# Mutating a nanobody against a bacterial ribonuclease P protein

The target is the protein component of bacterial ribonuclease P.

Target sequence: MPISSTSLAISDCKIGEVNYKSRNTRGTRCNNFEIRACKVKPLRHHPDKLTRKSEFQRGYKQGRKYWDRYFVIYVCVNHTSTTRLGITMSKKVGGSVQRNRVRRLVRESYRNLKPKLRTGLDVIVIGRRVATSLKLQDAQSALFHLFRRAKIVT

Starting nanobody, numbered sequentially along the chain: QVKLQESGGGLVQPGESLTLSCAVSVRGATYIDMGWYRQAPGKQREMVASIDDFRDADYLDSVKGRFTVSRDNTKNTVKLQMNSLKPEDTAIYYCNAEILTRGGNGDYWGQGTQVTVSS

Predicted structure:
């Protein structure tokens, strides 16, 4: 597991740090450096998702916003090679069934559209109340239109 | 710091009309959905009317044809014209706005204004 490949920013995580292996039990000597150290947080996260409140807050504060009747998006540059998605919902979308359905529409639409998007972006999508009536094709078209307005389609 | 201020509530007789108004003050925000909710004693709060930034409106079934919601995006106000009022319309009416701020998407509520229709 090359440390450089975990390629988190220096302030977040480091390359240069390190290529190492670990092992072993306490009391044992040491060239048994074992990979166990690699259970560290790198696997904690979904490299393609925003999951932390601070990541959403940064997107809201620094991002540009675009919206239509169905969705609001915020787009800002992250300093990585990967575009990430965060999904939230207006409280007017309703209960958990409707929220989960809209979340699935957004996730599926994004999966289909991601190959057409620039890399290195944090994209937040907020489902609006009317999004509950969309089918996948319509949700995908609406998001694609917003992504084009944001100039993040390649 | 979003502030919503309702006005126009009061006591009326059945069949009369009232206009509720809500002024929303905020800097650097985008207003997407605005509207009115009401809560009668012992009941859950319910949506009465909602209007989005494309001016499409939705209404509670029991007020359709009697109530009209409108918004003025220049002044950031939302109004509810209530005609043919009935005793069952008696409630506290709350202004609501869904707003995009630098803190994200959020719902904001006024303190409410009482509407009482005599029985």
């Amino acid at each position: 597991m090359p440390i450089s490949s975990t390629s988190l920013a220096i302030s977040d995580c480091k390359i240069g740090e390190v290529n190492y292996k670990s092992r072993n039990t306490r009391g044992t000597r040491c060239n048994n450096f074992e990979i166990r150290a690699c259970k560290v947080k790198p696997l904690r996260h979904h490299p393609d998702k925003l999951t932390r409140k601070s990541e959403f807050q940064r997107g809201y504060k620094q991002g540009r916003k675009y919206w239509d009747r169905y969705f609001v998006i915020y787009v800002c540059v992250n300093h990585t090679s990967t575009t990430r998605l965060g999904i939230t919902m207006s409280k007017k979308v309703g209960g958990s069934v409707q929220r989960n359905r809209v979340r699935r529409l957004v996730r599926e639409s994004y999966r289909n559209l991601k190959p057409k998007l620039r890399t290195g972006l944090d994209v937040i999508v907020i489902g609006r109340r009317v999004a509950t009536s969309l089918k996948l094709q319509d949700a995908q078209s609406a998001l694609f239109h917003l992504f084009r307005r944001a100039k993040i389609v390649t | 710091q979003v502030k919503l201020q309702e006005s126009g509530g009061g006591l009326v007789q059945p069949g009369e009309s009232l206009t509720l108004s809500c002024a929303v003050s905020v800097r650097g925000a985008t207003y997407i959905d605005m509207g009115w909710y009401r809560q009668a004693p012992g009941k859950q709060r319910e949506m009465v009317a909602s209007i989005d930034d494309f001016r499409d409106a939705d209404y509670l079934d029991s007020v359709k044809g009697r109530f009209t919601v409108s918004r003025d995006n220049t002044k950031n106000t939302v109004k509810l014209q209530m005609n043919s009022l009935k005793p069952e319309d008696t409630a506290i009416y709350y202004c609501n706005a869904e707003i995009l701020t630098r803190g994200g998407n959020g719902d904001y509520w006024g303190q409410g204004t009482q509407v009482t229709v005599s029985s």

The structures and binding effects described here may be plausible, but all are computed and none is measured.

Round 1. The first mutation is aspartate 56 to asparagine, in the nanobody's CDR2, where the aspartate packs against the target's Arg69 and forms a salt bridge with it. Predicted affinity rises, and the mutation is kept. Asn56 retains the packing without the salt bridge. The binder's Asp52 already pairs with Arg69, so a second charge may not repay the cost of shedding its water.

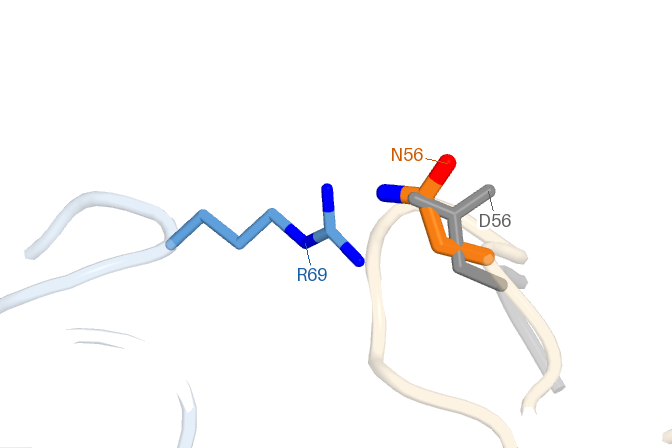
Aspartate 56 to asparagine beside target Arg69, with the old side chain gray, the new one orange and the target blue. Here and below, any dashes link polar atoms that lie close in one sampled model; only those that persist from model to model count as bonds in the text.

Round 2. Glycine 103 to arginine changes a CDR3 residue that only grazes the target's Gln57 and Tyr60. Computed binding goes up, and this becomes the best design so far. Arg103 hydrogen-bonds to Gln57 through its backbone, so the benefit may come from the loop's positioning more than from the added charge.

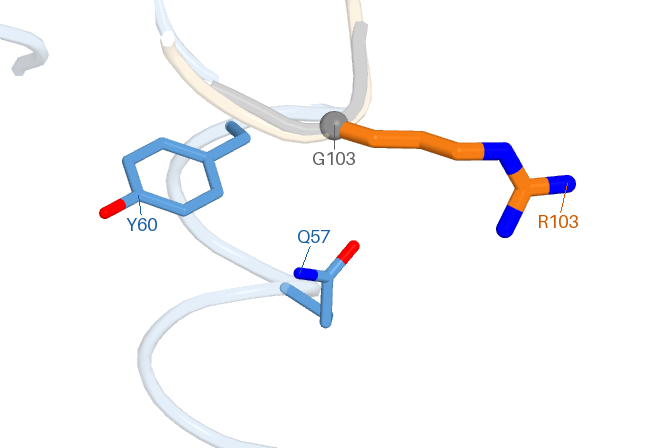
Glycine 103 to arginine, with target Gln57 and Tyr60.

Round 3. Three mutations come together: serine 50 to alanine, aspartate 53 to serine and asparagine 105 to aspartate. In CDR2, Ser50 hydrogen-bonds to the target's Arg129, while Asp53 hydrogen-bonds to Trp67 and forms a salt bridge with Arg128; in CDR3, Asn105 rests on Ile126. Predicted affinity is far lower, and the set is dropped. No reliable binding pose emerges. Removing partners for two arginines and placing a charge beside an isoleucine could each hurt, but their effects cannot be separated.

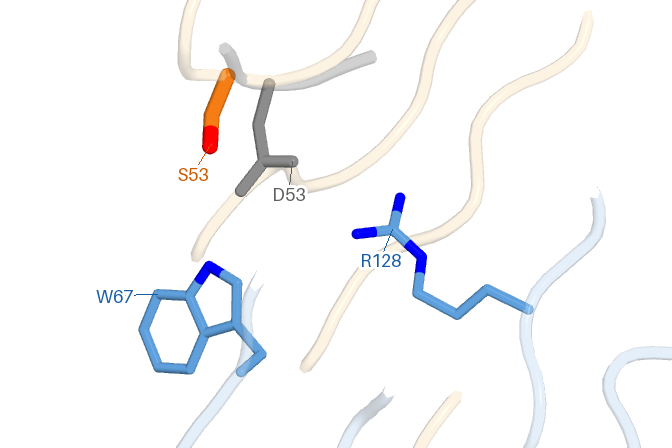
Aspartate 53 to serine, with target Trp67 and Arg128.

Round 4. Phenylalanine 54 to leucine replaces a CDR2 ring that lies against the target's Trp67, Asp68 and Arg69. The change is predicted to impair binding, so phenylalanine stays. Leu54 makes no consistent contact, and the binder also loses Asp53's salt bridge to Arg128 and Tyr37's packing on Lys92. A broad, flat ring probably covers this surface in a way that a branched side chain cannot.

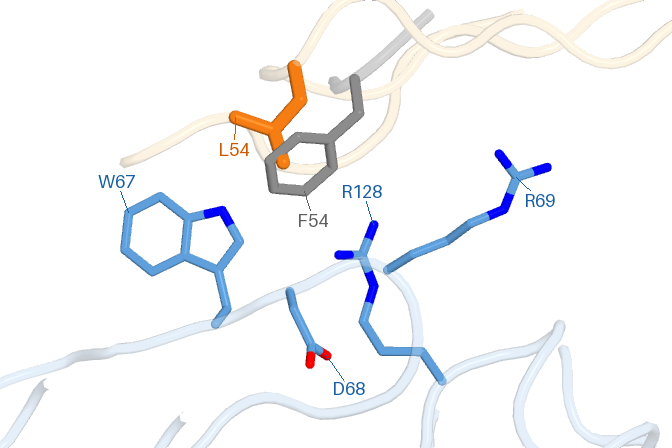
Phenylalanine 54 to leucine, with target Trp67, Asp68, Arg69 and Arg128.

Round 5. In CDR3, Leu100 sits against the target's Lys65, Trp67 and Val72. Mutating leucine 100 to phenylalanine lowers predicted affinity, and leucine is retained. The ring packs on Val72, Tyr74 and Ile126, and its backbone hydrogen-bonds to Lys65, but the contact with Trp67 disappears and the binder's Asn105 leaves Ile126. The larger residue seems to crowd its neighbor out.

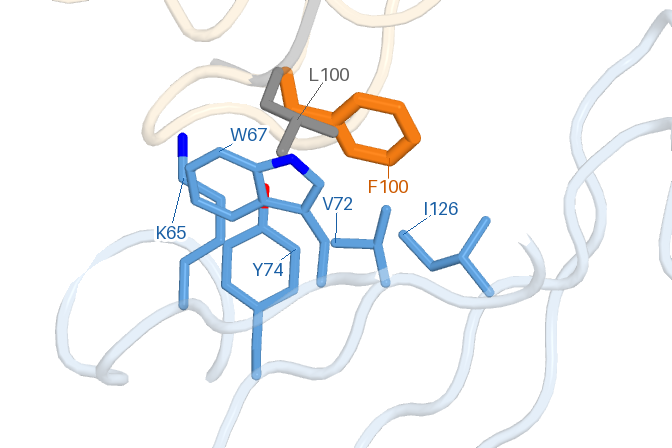
Leucine 100 to phenylalanine, with target Lys65, Trp67, Val72, Tyr74 and Ile126.

Round 6. Isoleucine 32 to glutamate alters a CDR1 residue that packs against the target's Trp67 and Arg128, with a backbone hydrogen bond to the latter. Computed binding goes down sharply, and the mutation is discarded. The variant has no dependable pose. Although an acid near arginine looks attractive, this site probably needs a nonpolar side chain against the tryptophan.

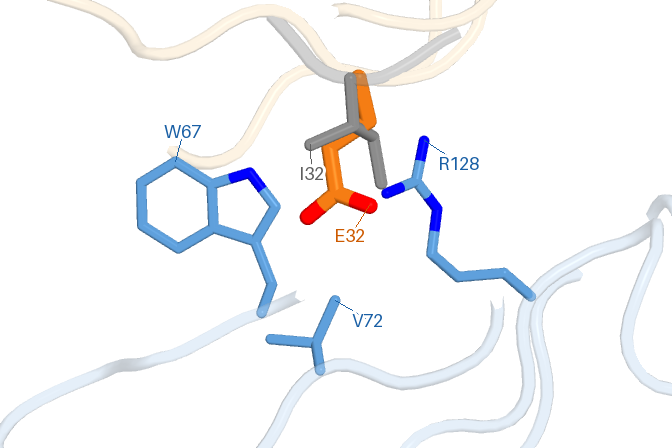
Isoleucine 32 to glutamate, overlaid on the earlier pose, with target Trp67, Val72 and Arg128.

Round 7. This round combines serine 50 to lysine, aspartate 53 to tyrosine and glutamate 98 to phenylalanine. The original residues make polar contacts with the target: Ser50 with Arg129, Asp53 with Trp67 and Arg128, and CDR3's Glu98 with Ser90. The combination is predicted to be very harmful and is not kept. Its placement on the target is uncertain. Adding a lysine and removing two acids plausibly suits this basic surface poorly, though no single mutation can be blamed.

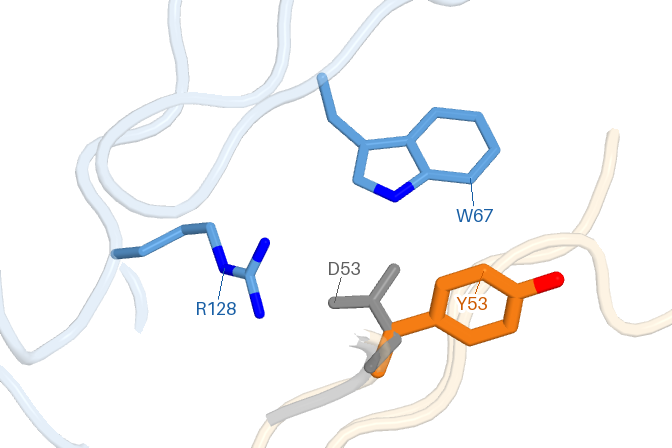
Aspartate 53 to tyrosine, overlaid on the earlier pose, with target Trp67 and Arg128.

Round 8. Glycine 104 to methionine adds a side chain where CDR3 just brushes the target's Tyr60 and Tyr74. Predicted affinity falls steeply, so glycine remains. Met104 finds no lasting partner. The binder's Asn105 trades its packing on Ile126 for a hydrogen bond to Tyr74, while Thr101 loses its backbone bond to that tyrosine. Glycine may permit a loop shape that larger residues disturb.

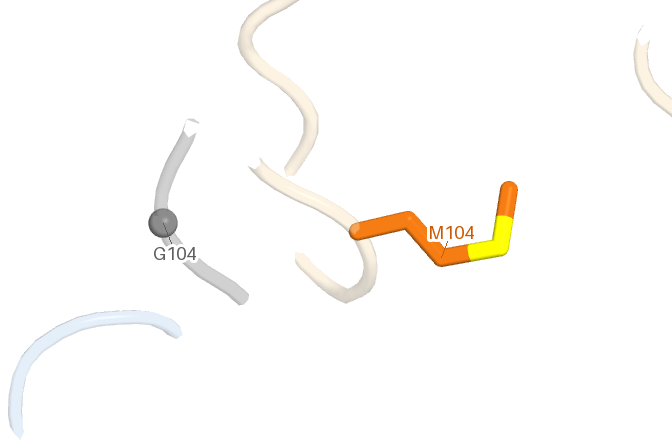
Glycine 104 to methionine, with the earlier binder overlaid on the variant's pose.

Round 9. Asparagine 105 to leucine changes the CDR3 residue resting on the target's Ile126. Predicted affinity is higher, making this the best design so far. Leu105 packs on both Ile126 and Ser90; elsewhere, the binder's Asp33 gains a salt bridge to Arg129 and Asp107 packs on Lys91. A hydrocarbon side chain likely matches isoleucine better than an amide does.

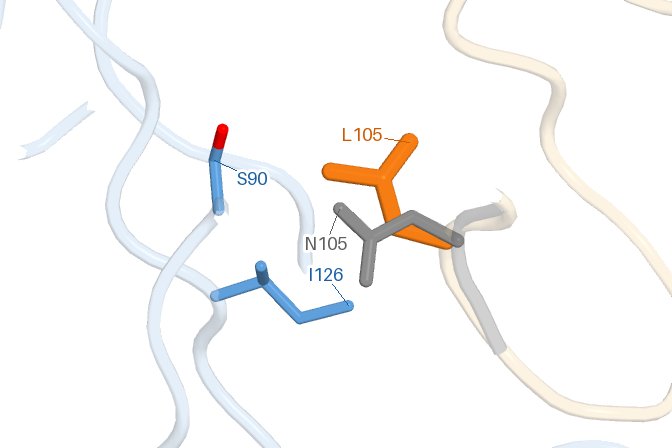
Asparagine 105 to leucine, with target Ser90 and Ile126.

Round 10. Isoleucine 32 to leucine moves the branch point of the side chain touching the target's Trp67 and Arg128. The swap is predicted to be harmless but brings no clear gain, so it is not adopted here. Leucine touches the same pair, suggesting that either nonpolar shape fits.

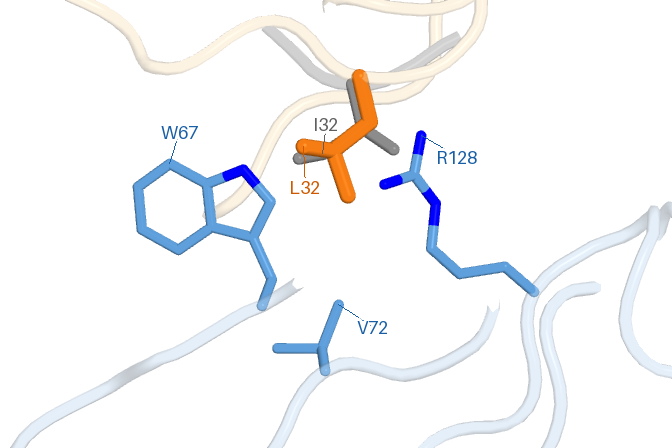
Isoleucine 32 to leucine, with target Trp67, Val72 and Arg128.

Round 11. Next comes arginine 103 to tyrosine, at a position that in the best design so far only skims the target's Gln57 and Tyr60. Computed binding is about the same, and arginine stays. Tyr103 packs against Lys61 without evident benefit. This fits the idea that positive charge is unimportant here.

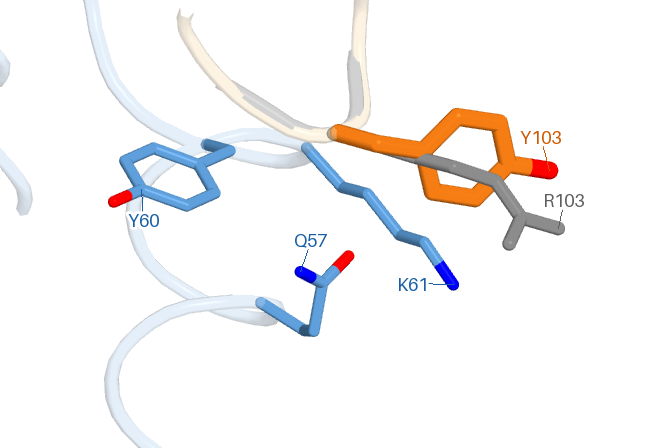
Arginine 103 to tyrosine, with target Gln57, Tyr60 and Lys61.

Round 12. Isoleucine 32 to leucine is now joined by aspartate 53 to glutamate and threonine 101 to serine. Ile32 and Asp53 both contact the target's Trp67 and Arg128, and the backbone of CDR3's Thr101 hydrogen-bonds to Tyr74. Together they are predicted to improve binding, and all three are carried forward. Each new residue preserves its predecessor's contacts. In addition, the binder's Leu100 packs on Tyr74, Gly104 makes a backbone hydrogen bond to it, and Arg102 forms a backbone-to-backbone bond with Lys61. CDR3 appears to seat more closely. Leu32 alone made little difference, which points toward Glu53, Ser101 or the combination.

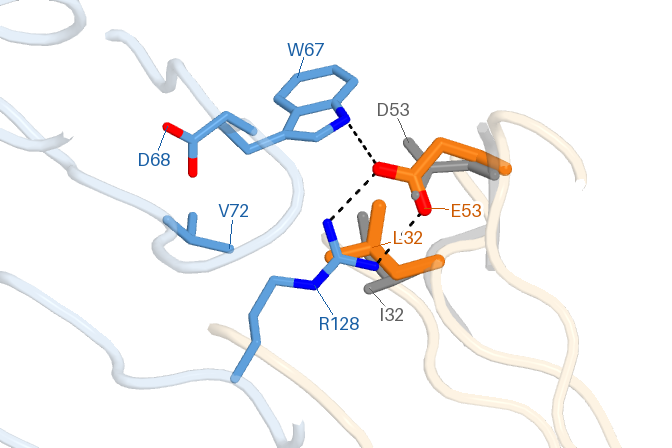
Isoleucine 32 to leucine and aspartate 53 to glutamate, with target Trp67, Asp68, Val72 and Arg128.

Round 13. Glycine 104 to leucine is tried with the glycine's backbone now bonded to the target's Tyr74. Predicted affinity is much lower, and the variant is set aside. Leu104 reaches Tyr60, but the bond to Tyr74 is gone, as is the backbone-to-backbone bond between the binder's Arg102 and Lys61. As with methionine, the added bulk probably distorts the loop.

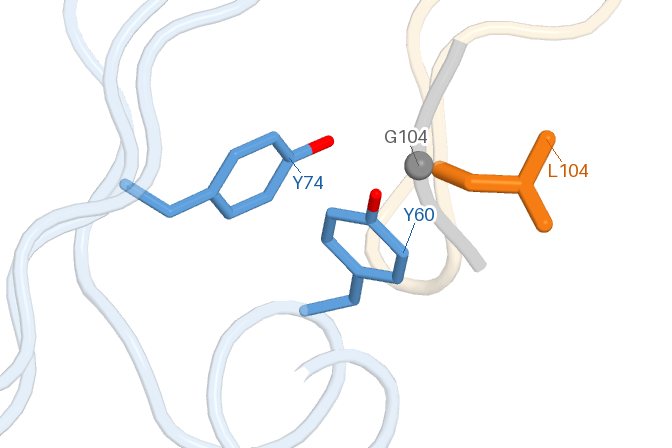
Glycine 104 to leucine, with target Tyr60 and Tyr74.

Round 14. Leucine 32 to isoleucine restores the original residue against the target's Trp67 and Arg128. Predicted affinity hardly moves, and Leu32 is retained. Isoleucine makes the same packing contacts, although the binder's Asp33 loses its salt bridge to Arg129. The gain in round 12 therefore seems not to depend on leucine.

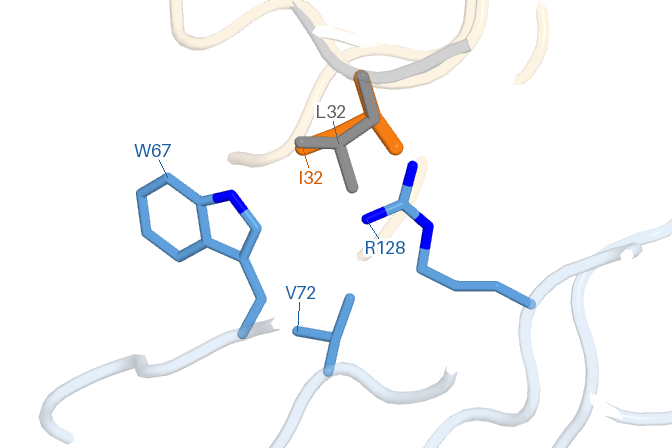
Leucine 32 to isoleucine, with target Trp67, Val72 and Arg128.

Round 15. Glycine 104 to arginine puts a long, charged side chain on the residue whose backbone bonds to the target's Tyr74. Computed binding goes down, and glycine is kept. Arg104 packs on Tyr60, but the Tyr74 bond is lost, along with a hydrogen bond from the binder's Arg102 to the Lys61 backbone. The penalty is smaller than with methionine or leucine, yet all three suggest that the loop needs glycine's small size or flexibility.

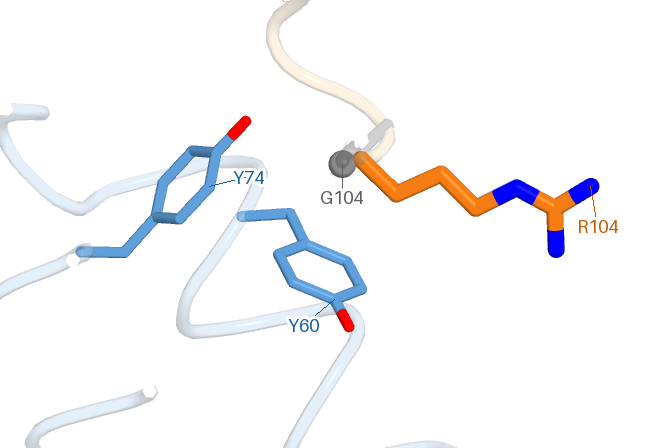
Glycine 104 to arginine, with target Tyr60 and Tyr74.

The best design overall comes from round 12 and carries Leu32, Glu53, Asn56, Ser101, Arg103 and Leu105. Its predicted affinity is far higher than the starting nanobody's, and its interface is modelled with confidence.

Final sequence: QVKLQESGGGLVQPGESLTLSCAVSVRGATYLDMGWYRQAPGKQREMVASIDEFRNADYLDSVKGRFTVSRDNTKNTVKLQMNSLKPEDTAIYYCNAEILSRRGLGDYWGQGTQVTVSS

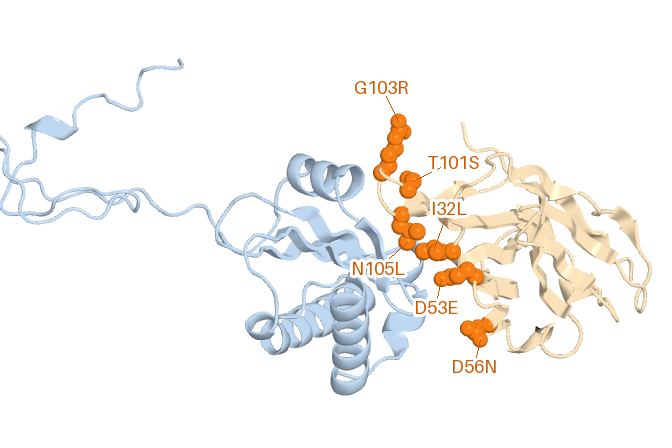
The final complex, with the target pale blue, the binder pale orange and side chains that differ from the start as orange spheres.

For this target, the predictions favor nonpolar packing flanked by acidic partners for its basic residues. On the binder, that means leucine or isoleucine at 32 against Trp67 and Arg128, phenylalanine at 54 against Arg69, leucine at 100 against Trp67, Val72 and Tyr74, and leucine at 105 against Ile126. Acids at binder positions 33, 52, 53, 58 and 107 pair with the target's Arg69, Arg128, Arg129 and Lys92, though none is tested alone, and neutral asparagine is preferred to aspartate at 56. CDR3 appears to rely on backbone bonds to Tyr74 and Lys61, with glycine at 104, while 103 accepts arginine or tyrosine. The predictions argue against an acid at 32, leucine in place of the ring at 54, phenylalanine at 100, bulk at 104, and removing several polar contacts around 50 and 53 at once.